Researcher: The target is a bacterial DUF3768 domain-containing protein: MTKRNTKLIAQQNDLFRQNYGDTNAQKETGIQGQYCITPGISEMPILEQFKITMAVRNFNNFNKDNDPYGEHDMGSFKHNAESIFWKIDCYDLNYEYGSEDPSDLSKTRRVLTVMCAHEY

The starting binder is a nanobody: QVQLQESGGGLVQAGGSLRLSCAASGRGVHFRNVAWFRQTPGKEREFVAAINELRGTRLYADSVKGRLTISRGNAKNTVSLQMNVLKPDDTAVYYCAALILHGKVPQLYWGQGTQVTVSS

Folding the sequences together gives this model.
Amino acid sequence: MTKRNTKLIAQQNDLFRQNYGDTNAQKETGIQGQYCITPGISEMPILEQFKITMAVRNFNNFNKDNDPYGEHDMGSFKHNAESIFWKIDCYDLNYEYGSEDPSDLSKTRRVLTVMCAHEY
Amino acid sequence: QVQLQESGGGLVQAGGSLRLSCAASGRGVHFRNVAWFRQTPGKEREFVAAINELRGTRLYADSVKGRLTISRGNAKNTVSLQMNVLKPDDTAVYYCAALILHGKVPQLYWGQGTQVTVSS
Repeated sequence: MTKRNTKLIAQQNDLFRQNYGDTNAQKETGIQGQYCITPGISEMPILEQFKITMAVRNFNNFNKDNDPYGEHDMGSFKHNAESIFWKIDCYDLNYEYGSEDPSDLSKTRRVLTVMCAHEY
Repeated sequence: QVQLQESGGGLVQAGGSLRLSCAASGRGVHFRNVAWFRQTPGKEREFVAAINELRGTRLYADSVKGRLTISRGNAKNTVSLQMNVLKPDDTAVYYCAALILHGKVPQLYWGQGTQVTVSS
């Protein structure tokens, strides 16, 4: 029986987010997945989209209100006048069901989604 | 699954030229927008140039206007950055960043970078 390892999950989520969009980092760390954006983000001017990804990479404002379980799997920030939300979901290898154990990289694929807060 | 790879960097004398290439691989991937950024040690990545693949619209940073040209590459899912009249100040790691459609899902990816060094 494998207990949920919250500290390891948070470390893996941090690495996945801090390496946003970097497929070589996925190979090096073994933390694999996809980096998706919603229509609200993708319809912005392209420079704003890339600035938002850099802000997601640099996010470090976790606290008990926004991260009550300590897994570093969601956050929000302001970009210009827009509230931006990001989240990481952990799936099985086929992206069909939730991962049995997010910290087990052999069974887990991550999806980080960036969206406008109103799309949440 | 999706991979972005830059190529074409190297050492060149001031006044010289280089042609950088960015290629996406992976099944069902298509560029929608591609941008080049560059980074010197200790500084944040700065915008260089971008192209919208659908409209062909191009955007350049003021510091490179008239010297750099971003265009579609010769191969499928390839974008080029022609760099002319290079200056020592152009020395940096150049990163490709792309909005890619993977199927119908927009995703943002960054390449690993290619070094450009301009000697005086």

Modeller: Every structure and binding outcome here comes from computation, not experiment.

Researcher: The first trial is P106Y/L108V in CDR3, numbering sequentially along the chain. How does affinity compare?

Modeller: Predicted affinity is higher, making this the baseline. Y106 keeps proline's contact with target I37, adds a backbone hydrogen bond to it and reaches S42. V108 gives up target Q49 and F50 but gains Y20 and a backbone bond to Y35. CDR3 seems to pair with the target's strand, though neither substitution can be credited alone.

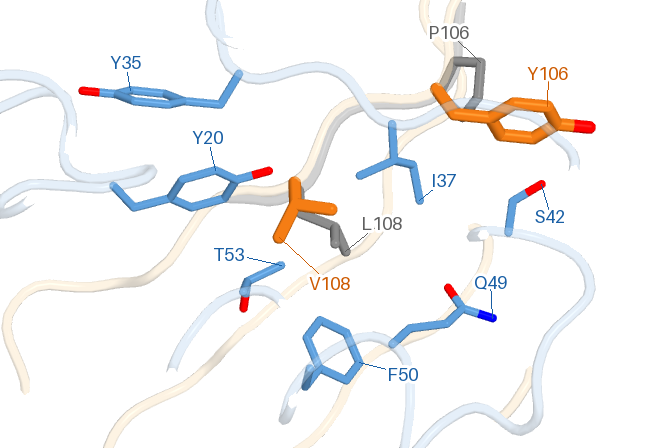
P106Y/L108V near target Y35, I37 and S42, with old side chains gray, new ones orange and target residues blue. Dashes in these pictures mark polar contacts in a single prediction; a bond that most other predictions lack is treated as absent in the text.

Researcher: Is the binder worse after V105M/Y109V?

Modeller: Yes, it is predicted to bind worse. M105 rests on target C36 as valine did, but V109 loses tyrosine's packing on target T23 and only grazes G21. The backbone bond from V108 to target Y35 also goes, suggesting looser strand pairing.

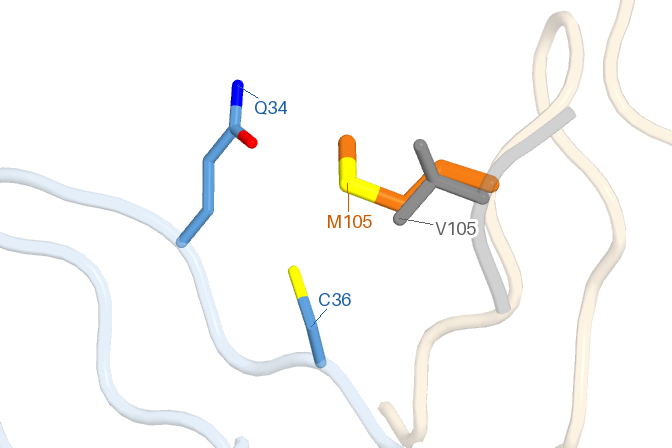
V105M beside target Q34 and C36.

Researcher: Is complex formation favoured by A35F/Y109W?

Modeller: It is strongly disfavoured in the prediction, with no reliable placement of the binder. In the baseline, CDR1's A35 sits against target F50, and Y109 against target T23. Either larger ring might crowd its site.

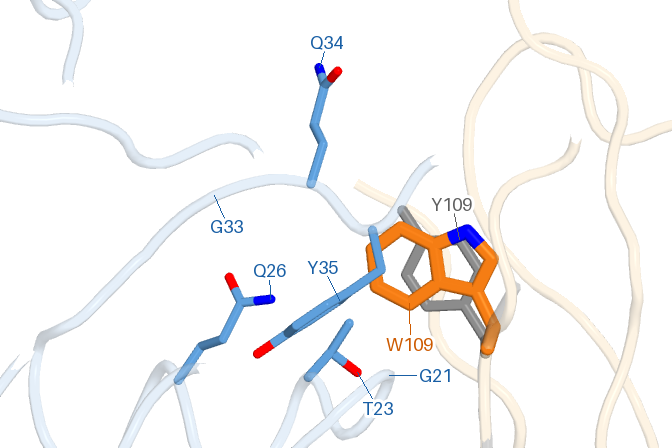
Y109W laid onto the earlier design's pose, near target G21 and T23.

Researcher: What does Y106R alone do to affinity?

Modeller: Predicted affinity is much lower, and the binding mode becomes uncertain. Tyrosine lay against target I37 and S42, and a flexible, charged arginine probably suits that partly hydrophobic surface poorly.

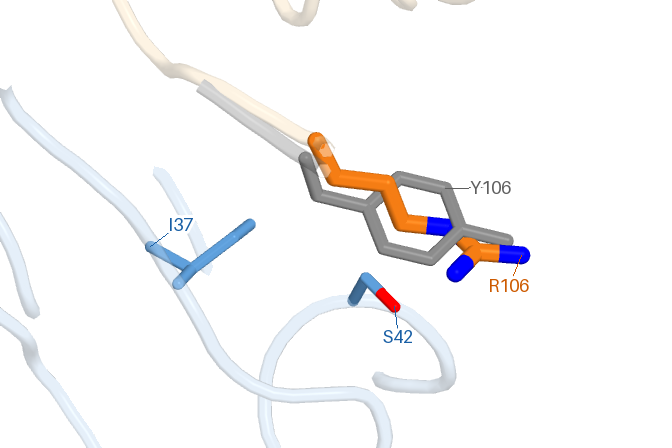
Y106R beside target I37 and S42.

Researcher: Does V105S/Y106G make a worse binder?

Modeller: Yes, far worse by prediction, with no dependable docking. The side chains covering target C36, I37 and S42 shrink or vanish. Glycine can still form backbone bonds, but lost packing and a floppier loop may undermine them.

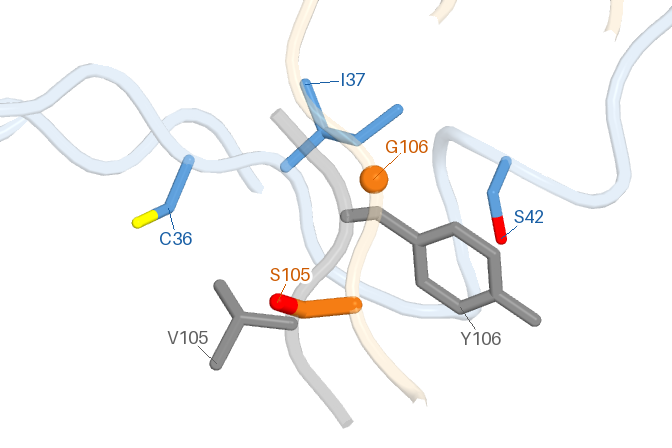
V105S/Y106G near target C36, I37 and S42.

Researcher: Does Y109L favour the complex?

Modeller: It is predicted to, and it joins the baseline. Tyrosine packed on target T23, whereas leucine only brushes G21 and T23, so the contacts don't explain the gain.

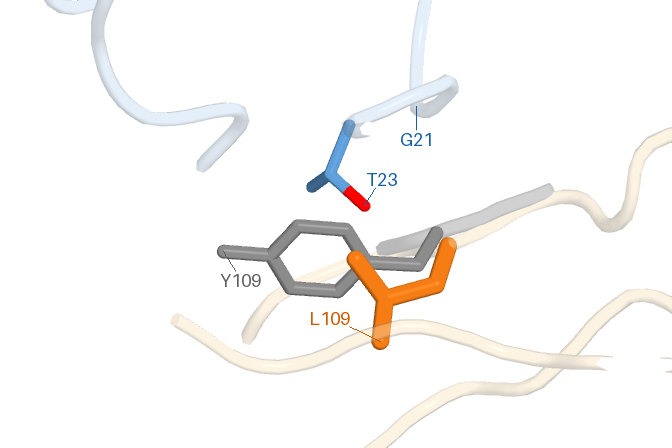
Y109L beside target G21 and T23.

Researcher: How does affinity compare with L99T in CDR3?

Modeller: Predicted affinity is roughly unchanged, so L99 stays. Leucine packed on target I37, while threonine lightly touches I37, Q49 and F50, and binder N33 leaves target F50. Leucine's packing seems dispensable here.

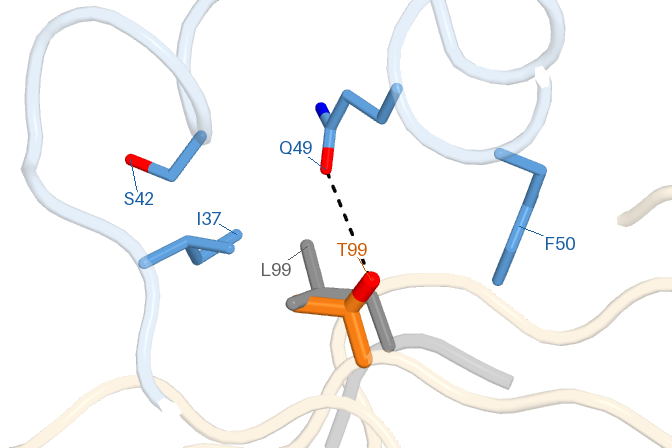
L99T among target I37, S42, Q49 and F50.

Researcher: Is the binder worse with L59D/Y106T?

Modeller: Yes, it is expected to bind far worse, and no trustworthy arrangement emerges. CDR2's L59 skimmed target I46, so aspartate could bring a charge near a hydrophobic surface. Threonine also offers target I37 and S42 less to pack against than tyrosine. Either could be responsible.

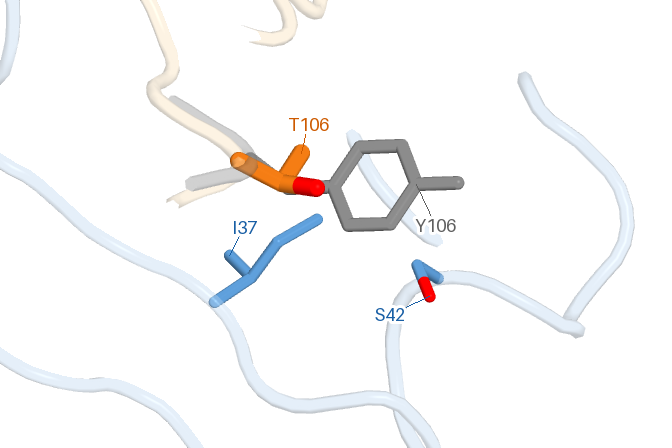
Y106T beside target I37 and S42.

Researcher: Is the complex favoured by Y106H?

Modeller: It is disfavoured in the model. Histidine retains the backbone bond to target I37 and the packing on I37 and S42, while binder N33 loses target F50. The smaller, more polar ring may pack less well here, but the contacts say little.

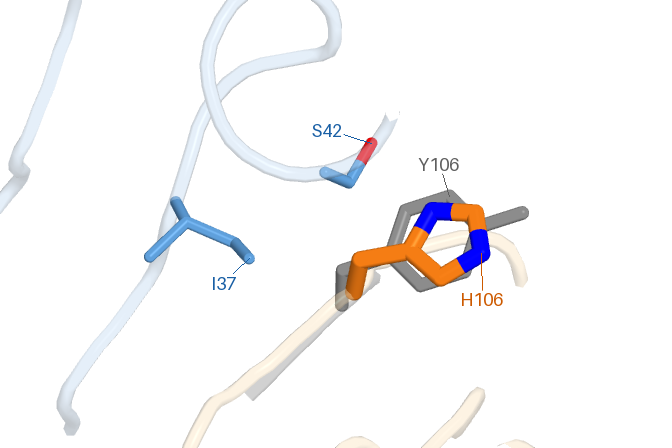
Y106H beside target I37 and S42.

Researcher: Where does V34Q in CDR1 leave affinity?

Modeller: Much lower, according to the prediction. Valine hardly touches target I46, and glutamine hardly touches F50. Yet binder N33 loses target F50, and V108 loses its backbone bond to target Y35. This position usually faces into a nanobody's core, so a polar residue may unsettle the loops.

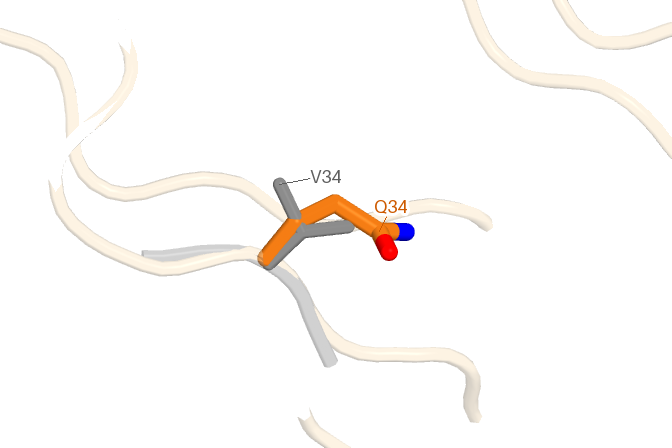
V34Q, with no target residue close enough to draw.

Researcher: Does I51L in CDR2 weaken binding?

Modeller: Yes, predicted binding is weaker. Isoleucine's faint contact with target I46 disappears. So do binder N33's contact with F50, L99's with I37 and V108's backbone bond to Y35. Such scattered losses suggest that isoleucine's shape supports the binding surface from behind.

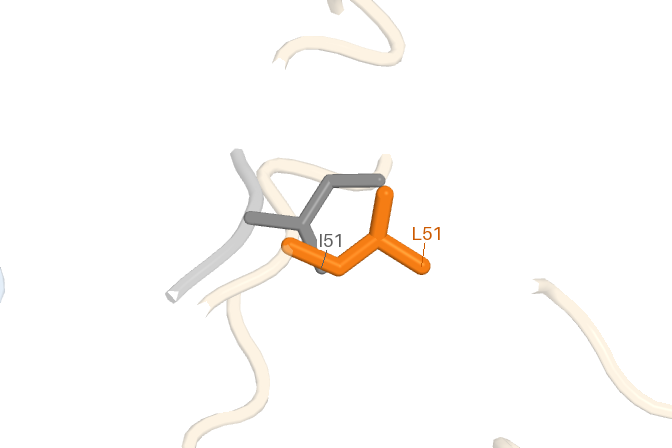
I51L, with no target residue near enough to show.

Researcher: Is complex formation favoured by L99I/V108F?

Modeller: It is favoured computationally, and both enter the baseline. I99 keeps target I37 and adds Q49. F108 gives up I37 but retains target Y20, F50, T53 and the backbone bond to Y35. Binder Y106 gains target P39, although binder N33, F37 and W110 each lose a contact. A ring may suit the aromatic Y20 and F50, but this trial doesn't separate the substitutions.

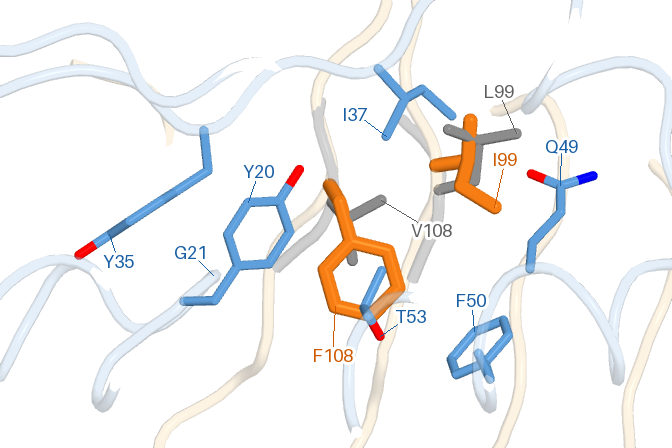
L99I/V108F near target Y20, I37, Q49, F50 and T53.

Researcher: How does affinity respond to Y106I?

Modeller: Predicted affinity is comparable, so tyrosine stays. Isoleucine makes the same backbone bond to target I37 and packs on I37, P39 and S42 too. Apparently a substantial uncharged side chain can serve without being aromatic.

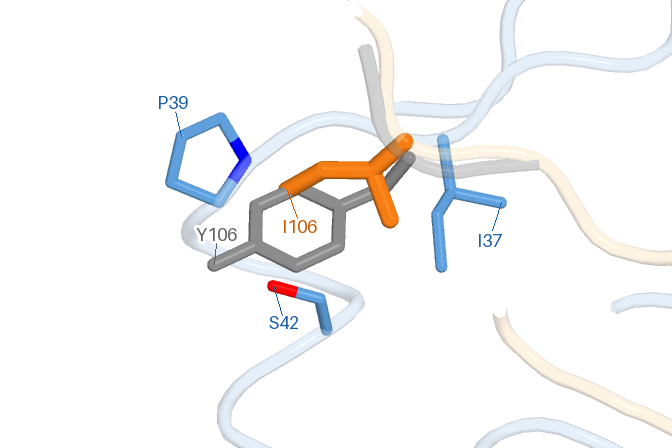
Y106I beside target I37, P39 and S42.

Researcher: Is the binder worse after I99T?

Modeller: No, it is predicted to bind better, and T99 is carried forward. Packing on target I37 and Q49 gives way to a hydrogen bond with Q49. Binder F108 gains target Q49, Q107 gains Y35, and A35 shifts from F50 to I46, while binder A50 and L59 lose contacts. Threonine made no such bond in its earlier, neutral trial, so its benefit may depend on neighbours such as F108.

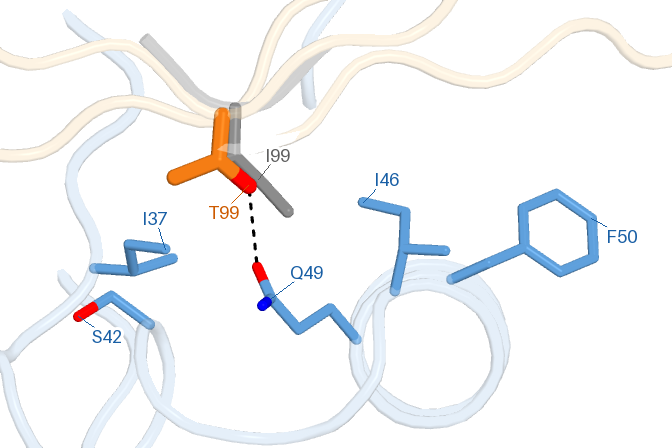
I99T among target I37, S42, I46, Q49 and F50.

Researcher: Does R32K/Y106H favour the complex?

Modeller: The prediction favours it, giving a new baseline. CDR1's R32 had no stable contact, whereas K32 hydrogen bonds to target S42. H106 keeps tyrosine's contacts and also bonds to S42, which T99 now packs against. Binder Q107 bonds to target Y35's backbone as F108 loses its own bond there and its contact with Y20. Histidine alone fared worse earlier, so the gain may come from lysine, the pairing or the changed surroundings.

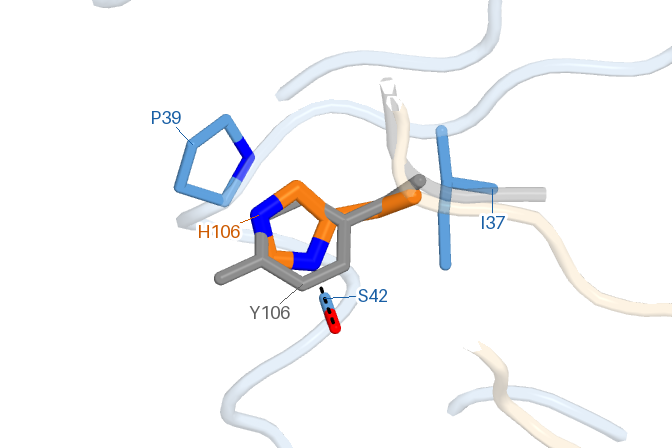
Y106H beside target I37, P39 and S42.

Researcher: How does affinity compare after T99I/H106S?

Modeller: Predicted affinity is much lower, so the baseline stands. I99 packs on target I37 and Q49 but loses the Q49 hydrogen bond and the S42 contact. S106 holds on to target I37, including the backbone bond, but loses P39 and S42. Binder Q1 and V2 also leave target T23. F108 regains target Y20 and its Y35 bond, which apparently cannot make up for the lost side-chain interactions.

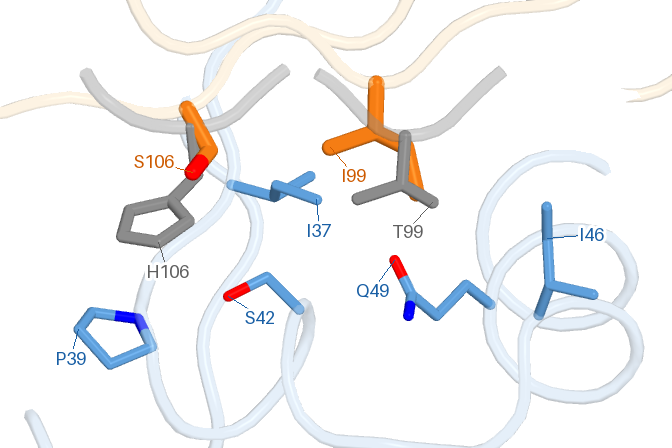
T99I/H106S near target I37, P39, S42 and Q49.

Researcher: Which design is best overall?

Modeller: The one carrying R32K/L99T/P106H/L108F/Y109L, predicted to bind far better than the start, with a confidently modelled interface: QVQLQESGGGLVQAGGSLRLSCAASGRGVHFKNVAWFRQTPGKEREFVAAINELRGTRLYADSVKGRLTISRGNAKNTVSLQMNVLKPDDTAVYYCAATILHGKVHQFLWGQGTQVTVSS

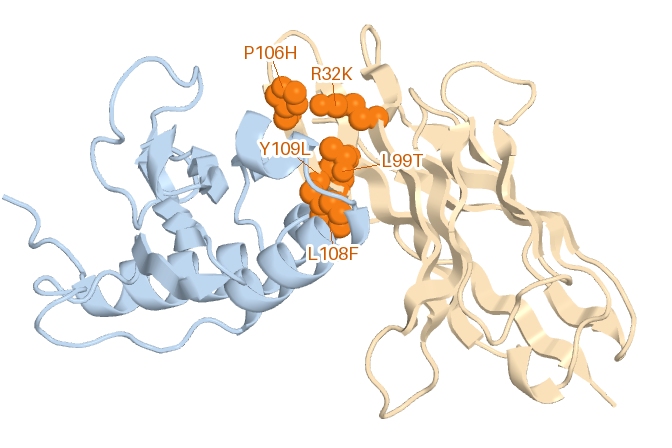
The whole final complex, target pale blue and binder pale orange, with side chains that differ from the start as orange spheres.

Researcher: What does this target want from a binder?

Modeller: The predictions favour a CDR3 lying along the target strand from Y35 to I37, with backbone bonding at binder position 106 and V105 covering target C36. Position 106 needs enough uncharged bulk to reach target P39 and S42. Tyrosine and isoleucine perform alike, and histidine features in the best design, where it and K32 hydrogen bond to S42.

Binder F108 covers target I37 and the helical residues I46, Q49, F50 and T53, and threonine at 99 is favoured when it can bond to Q49. Leucine is preferred over tyrosine at 109. The nanobody's framework contributes hydrophobic packing throughout, with F37 and F47 on target L47 and F50 in the final model, and W110 on G21 and F50.

The predictions argue against arginine at binder position 106 and against disturbing V34 or I51, despite their slight contact with the target. Small residues at 106, aspartate at 59 and the enlarged pair F35 and W109 also look risky, though these appear only in combined substitutions.